# Fitting a minibinder to a charged helix on a clostridial aminotransferase

A tyrosine sits amid glutamates, arginines and a lysine on a surface helix of the putative N-acetyl-LL-diaminopimelate aminotransferase from Clostridium sp. A 76-residue minibinder faces this site with its third and fourth helices. All structures and binding outcomes here are computer predictions rather than measurements.

Target sequence: MHQYNVSCAPSIGQYGALAGLKDSLYHCKLIKEQFEIRKEYVYQRLKRMGLTVELPKGAFYIFPSINKFNLSSEEFCEKLLESKKVAIVPGSAFGVGGEGYIRISYCYSMESLKIALDGLEEFIKELSKR

Starting binder: MTEDEVLDEVERLLSQPTPDLARIRRYLRFAIRKLRRDGNDTGRLEPLYEIIDAAASSNPDDEVISRLRAVVARLQ

Here is the predicted structure of the unmutated complex.
Amino acid sequence: MHQYNVSCAPSIGQYGALAGLKDSLYHCKLIKEQFEIRKEYVYQRLKRMGLTVELPKGAFYIFPSINKFNLSSEEFCEKLLESKKVAIVPGSAFGVGGEGYIRISYCYSMESLKIALDGLEEFIKELSKR
Amino acid sequence: MTEDEVLDEVERLLSQPTPDLARIRRYLRFAIRKLRRDGNDTGRLEPLYEIIDAAASSNPDDEVISRLRAVVARLQ
Repeated sequence: MHQYNVSCAPSIGQYGALAGLKDSLYHCKLIKEQFEIRKEYVYQRLKRMGLTVELPKGAFYIFPSINKFNLSSEEFCEKLLESKKVAIVPGSAFGVGGEGYIRISYCYSMESLKIALDGLEEFIKELSKR
Repeated sequence: MTEDEVLDEVERLLSQPTPDLARIRRYLRFAIRKLRRDGNDTGRLEPLYEIIDAAASSNPDDEVISRLRAVVARLQ
């Protein structure tokens, strides 16, 4: 089973009328907190793998460097997909300055993130064996 | 035992001068198992366990500990 093309959809919160404006604000805050927790998890996992990574100020994405493996971001992501069935977007897809990075979305369940990160970690260990 | 009580205890343990993440990980695993057995919600504790486990498997510095305290605060 391939773990790619998992779409990130903002939570469709409980609909409220105009009288529910306060509830909409609370729901937005709750969704934001869920993404902050997932972001922290991904960050700590990437640090455990030894990757250079900055904690993102924006939502949804984190960009670890893969420069140390001497593969282009496209080669890295292609080999990762073939080897571990983990679909990650190469940073080159986002402009000139994106080469040397990969983009990881954390808009998935903790379970899905754990599976994908386990695959990435195994792949990185294989690359580091020489 | 409730999720809130477990979060309070983890916060207390993280506030010690030299937090023992491996011990906190063991406590969380125990607490999650007990809450599940009793039919109680563990939805906030399960992601916390994964974060603590990831952090405990490295050599965490003061920045990591500070970030873990922030995670617990967000879950409360």

Each variant mutates the running best, which begins as the starting binder.

## 1. S57A and V64E

Q: What do S57A in helix 3 and V64E in helix 4 do?

A: Predicted affinity is much higher, and both mutations carry forward. Binder V64 only grazes target Q44, whereas glutamate forms a salt bridge with target K47. A57 rests against target R48, as serine does. The new charge pair plausibly helps, though neither mutation is tested alone.

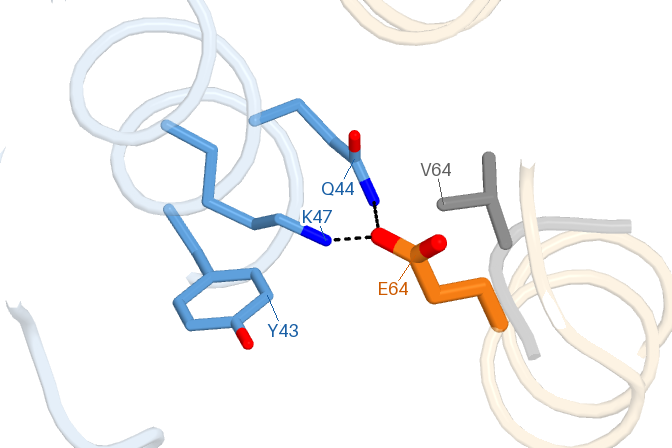
V64E near target Y43, Q44 and K47, with the old side chain gray, the new one orange and target residues blue. Each close-up shows one of several predicted models, with close polar atoms joined by dashes; some don't hold up in repeat predictions, and the text doesn't count them.

## 2. E50Q and A54L

Q: How do E50Q and A54L, both in helix 3, fare?

A: The variant scores far below the running best. Beforehand, binder E50 lies against target Y41 and K114, and A54 against target Q44 and R45. Afterward, the binder cannot be placed reliably. Lost charge or added bulk could be responsible.

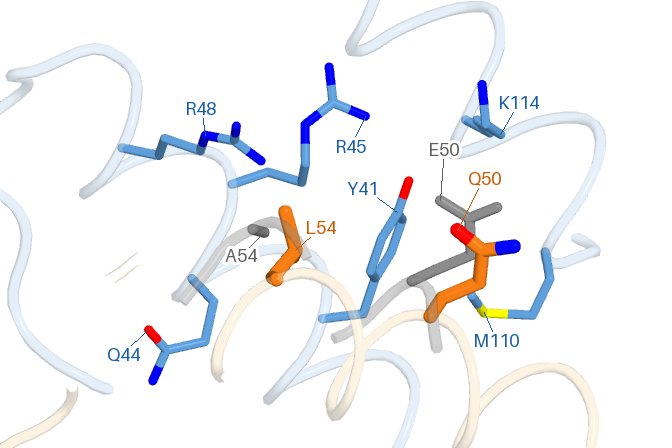
E50Q and A54L with target Y41, Q44, R45 and K114.

## 3. N40K

Q: Does N40K, in a binder loop, matter?

A: Predicted affinity increases, and the lysine stays. Neither side chain touches the target consistently, so the contacts do not explain the gain.

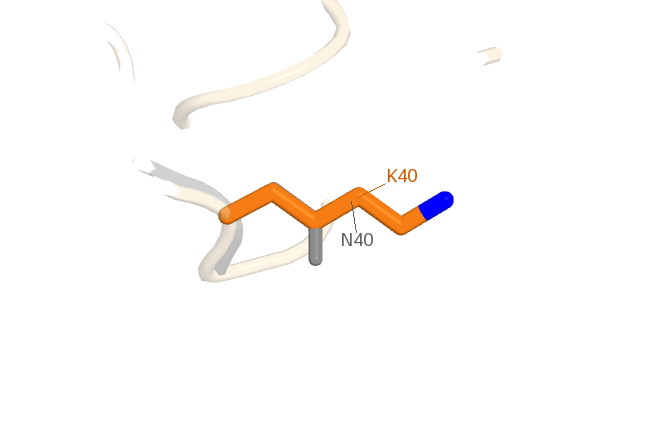
N40K, with no target residue near enough to draw.

## 4. E50R and I51V

Q: What happens with E50R and I51V in helix 3?

A: The pair is computed to be strongly unfavorable. In the running best, E50 meets target Y41, M110 and K114, while I51 meets target I37, E40 and Y41. The variant has no dependable binding mode, perhaps because arginine puts positive charge beside target K114.

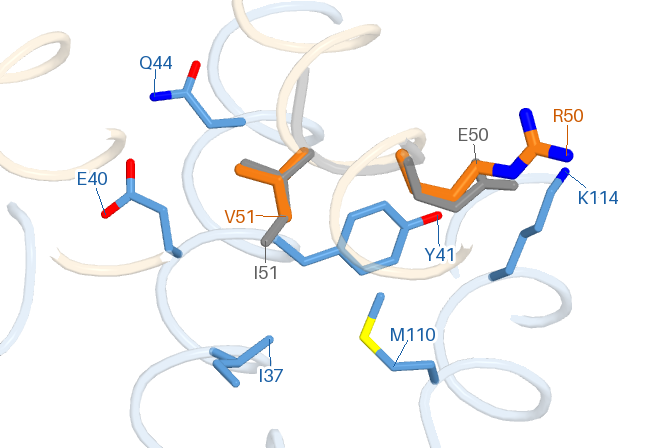
E50R and I51V, overlaid on the earlier pose, with target I37, Y41 and K114.

## 5. R67E

Q: What does reversing a helix 4 charge with R67E do?

A: Predicted affinity decreases sharply. Binder R67 forms a salt bridge with target E40 and touches L55 in a target loop. Glutamate would probably repel that acidic partner, and the binder's placement becomes uncertain.

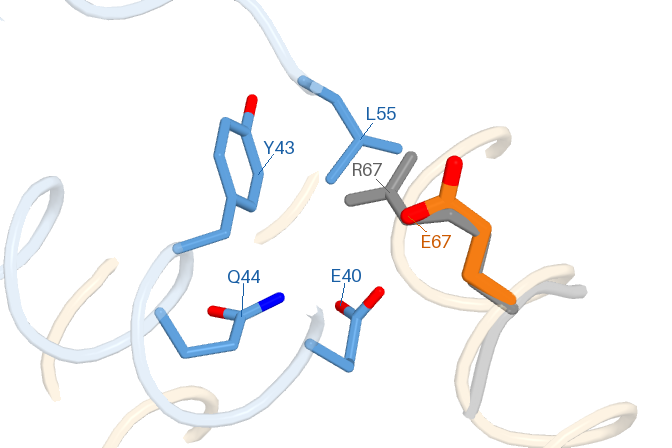
R67E, overlaid on the earlier pose, with target E40 and L55.

## 6. R67V and V71K

Q: What if R67V and V71K move the positive charge one turn along helix 4?

A: Predicted affinity is far lower. Binder R67 and V71 both contact target E40, and no convincing complex emerges once they change. A nearby lysine apparently cannot stand in for the arginine, and it may do harm of its own.

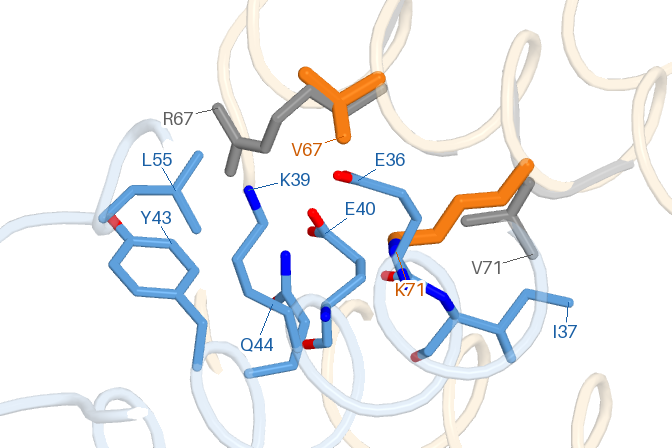
R67V and V71K, overlaid on the earlier pose, with target I37, E40 and L55.

## 7. E64Y and R74M

Q: How does helix 4 take E64Y and R74M?

A: This variant scores far below the running best. Binder E64 pairs with target K47, while R74 pairs with target E33 and lies along target E36 and I37. Neutral replacements cannot form those salt bridges, a possible cause, but the new arrangement is too uncertain to read.

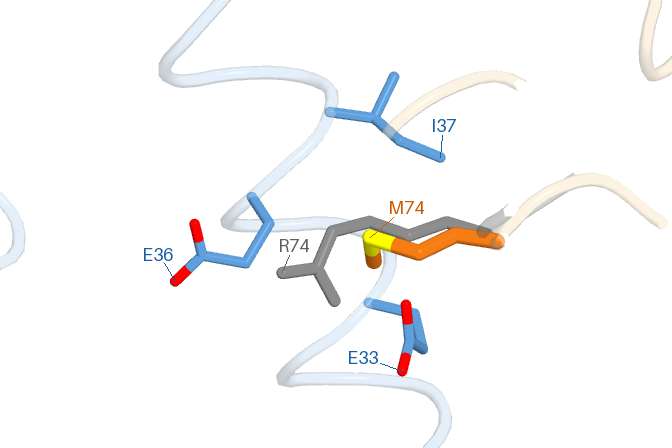
R74M, overlaid on the earlier pose, with target E33, E36 and I37.

## 8. E50K and A55P

Q: What follows from E50K and A55P in helix 3?

A: Predicted affinity decreases steeply, and the binder finds no clear position. Lysine replaces the acid beside target K114, and proline replaces an alanine touching target Q44. Charge repulsion and proline's tendency to break helices are both plausible causes.

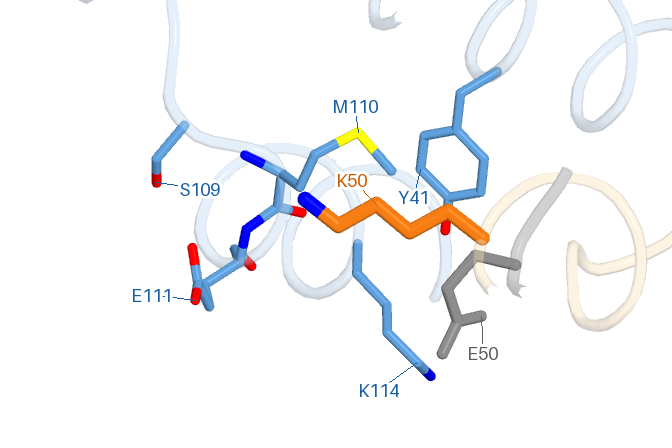
E50K, overlaid on the earlier pose, with target Y41, M110 and K114.

## 9. P47F and E64K

Q: What about P47F in helix 3 with E64K in helix 4?

A: The combination is computed to be highly unfavorable. Binder P47 touches target M110, and E64 bridges to target K47. The variant's contacts cannot be trusted, but phenylalanine may crowd the first site, and lysine would bring like charges together at the second.

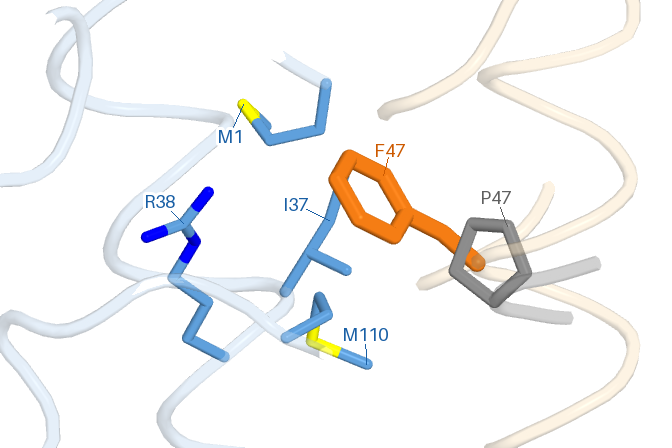
P47F with target I37, R38 and M110.

## 10. A54L and L75V

Q: What comes of A54L in helix 3 and L75V in helix 4?

A: Predicted affinity is much lower. L54 keeps alanine's contact with target R45 but trades target Q44 for Y41 and R48. V75 keeps target I37 and adds E33.

The binder shifts, bringing its P47 to target I37 and its E50 into a salt bridge with target K114. However, binder D53 loses its salt bridge with target R48, and binder A55 and A57 leave target Q44 and R48, respectively. Leucine may be levering that end of helix 3 away.

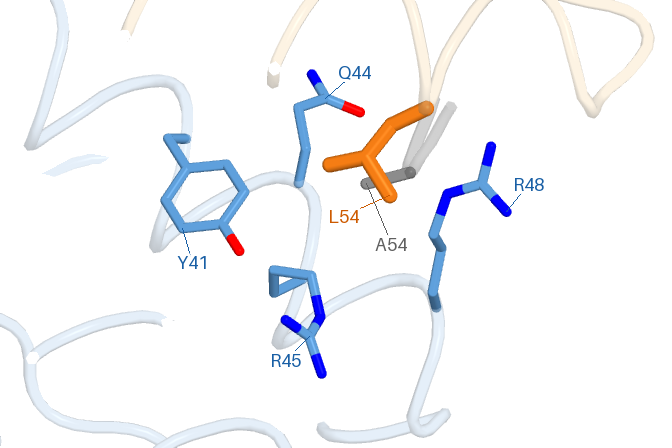
A54L with target Y41, Q44, R45 and R48.

## 11. R67A and R74K

Q: How do R67A and R74K in helix 4 compare with the arginines?

A: They score far below the running best, with no reliable docking. Lysine retains a positive charge where R74 meets target E33, but alanine cannot pair with target E40. That makes R67A the likelier cause.

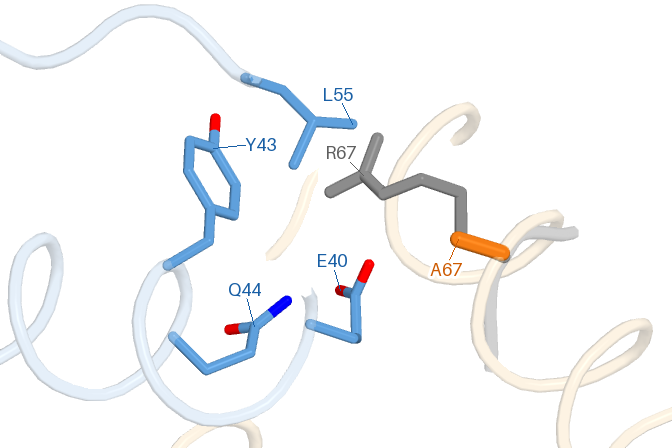
R67A, overlaid on the earlier pose, with target E40 and L55.

## 12. R67I

Q: What does R67I alone do in helix 4?

A: Predicted affinity decreases greatly, and the binding geometry is unresolved. Isoleucine might seem suited to target L55, but it lacks arginine's reach and its attraction to target E40. Replacing this arginine is costly even without charge reversal.

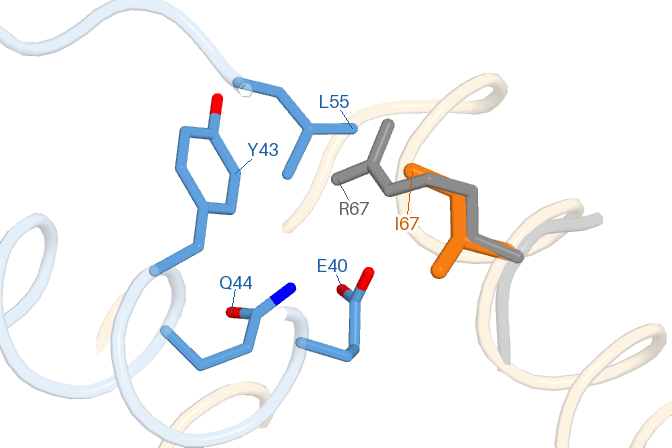
R67I, overlaid on the earlier pose, with target E40, Y43 and L55.

## 13. P47T and S58N

Q: What do P47T and S58N bring to helix 3?

A: Predicted affinity is higher, and both join the running best. Binder T47 touches target M110, as proline does. S58 only brushes target K47, whereas N58 settles against target K47 and R48. Its amide hydrogen-bonds to target Q44 and to the target backbone at Q44 and R48. These bonds are the likelier source of the gain, though threonine may contribute.

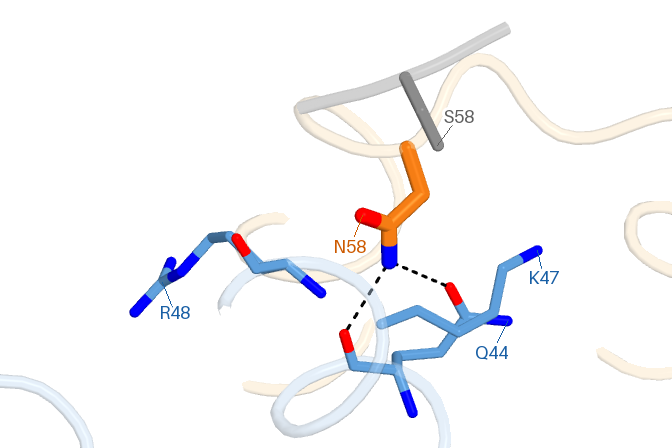
S58N with target Q44, K47 and R48.

## 14. A54Q

Q: How does A54Q in helix 3 fare on its own?

A: It is computed to be strongly unfavorable. Glutamine retains alanine's contacts with target Q44 and R45 and adds a hydrogen bond to target R48, so the contacts alone do not explain the loss. Together with the leucine variants, it suggests there is little room here.

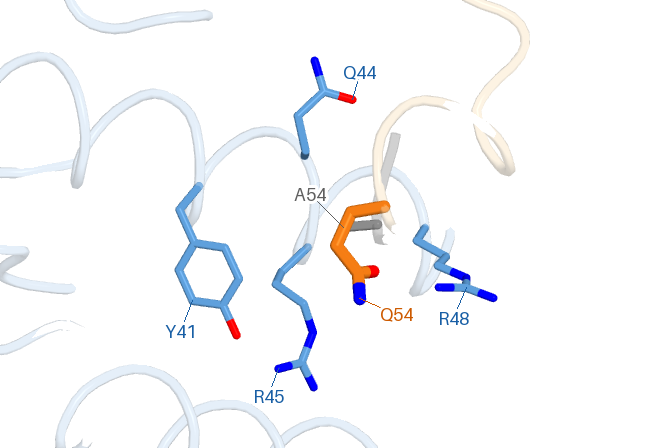
A54Q with target Y41, Q44, R45 and R48.

## 15. I51V and R74K

Q: What happens when I51V in helix 3 joins R74K in helix 4?

A: Predicted affinity is essentially unchanged, and the running best stands. V51 still touches target Y41. K74 lies along target E33, E36 and I37 without arginine's salt bridge. Binder E50 gains contact with target M110, and A54 with target Y41. This tolerance points to E50R and R67A as the main problems in variants 4 and 11, although the background has since changed.

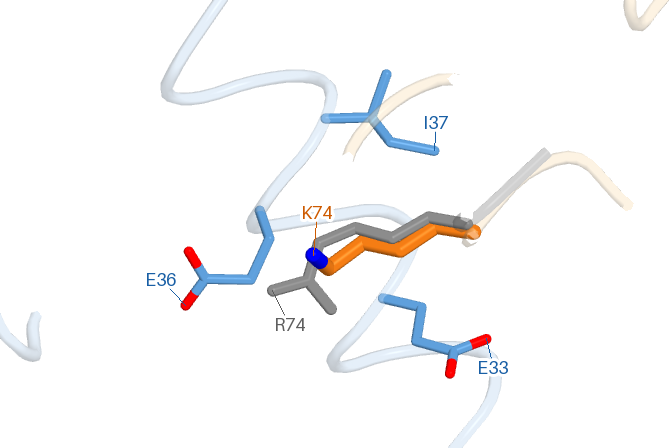
R74K with target E33, E36 and I37.

## 16. A54L and E64D

Q: What results from A54L in helix 3 with E64D in helix 4?

A: Predicted affinity is lower. L54 adds target Y41 and R48 to alanine's contacts. D64 keeps the bridge to target K47 and hydrogen-bonds to target Q44, but sits near the like charge of target E40. Binder R67 gains target Y43, while binder T47, E50 and D53 lose target M110, K114 and R48, respectively. Bulk at binder position 54 may again unsettle helix 3.

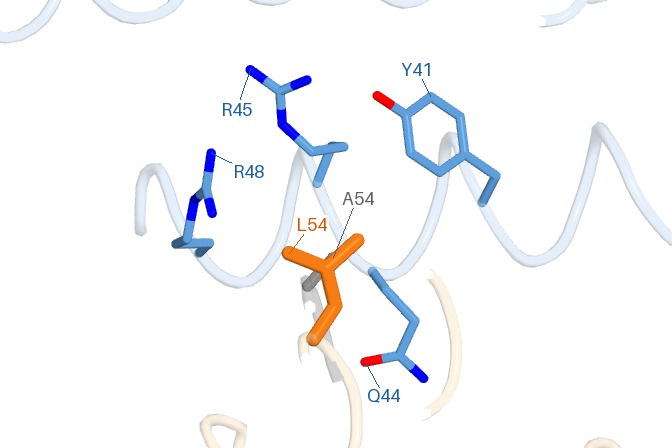
A54L beside target Y41, Q44, R45 and R48.

## 17. A55G

Q: What does removing a helix 3 methyl group with A55G do?

A: The variant scores below the running best. Binder A55 rests on target Q44, which glycine hardly reaches. Both the lost packing and glycine's weaker helix preference could contribute.

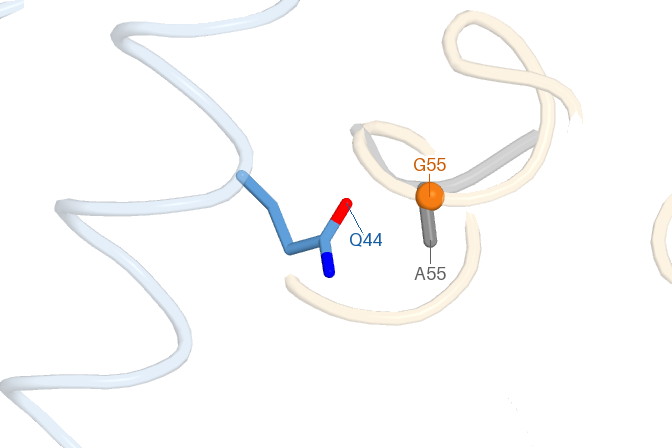
A55G with target Q44.

## What this target wants

The best design is variant 13, carrying N40K, P47T, S57A, S58N and V64E. Its modelled interface is confident, and its predicted affinity is much higher than the starting binder's.

Final binder: MTEDEVLDEVERLLSQPTPDLARIRRYLRFAIRKLRRDGKDTGRLETLYEIIDAAAANNPDDEEISRLRAVVARLQ

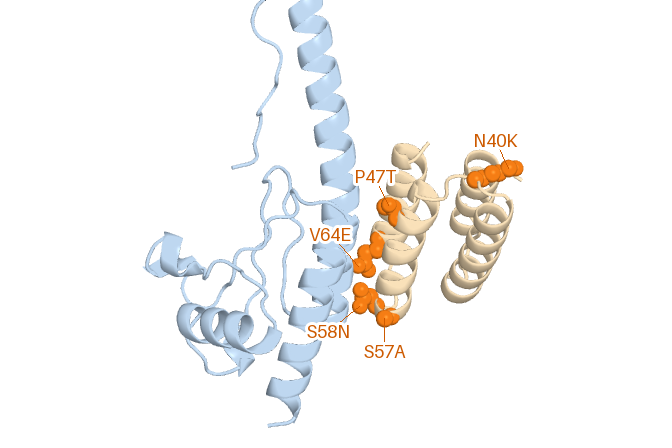
The final complex, with the target pale blue, the binder pale orange and the changed side chains as orange spheres.

On binder helix 4, the predictions favor complementary charges: arginine at 67 for target E40 and glutamate at 64 for target K47. Position 74 appears to accept arginine or lysine, while binder V71 and L75 provide nonpolar contact with target I37.

On helix 3, they favor glutamate at 50 near target K114, isoleucine or valine at 51 against target Y41, and alanines at 54 and 55 beside target Q44. Binder D53 pairs with target R48, and asparagine at 58 offers hydrogen bonds, though neither is tested alone.

The predictions argue against replacing binder R67, enlarging position 54, or putting glycine at 55. Paired mutations also caution against proline at 55 and positive charge at 50 or 64.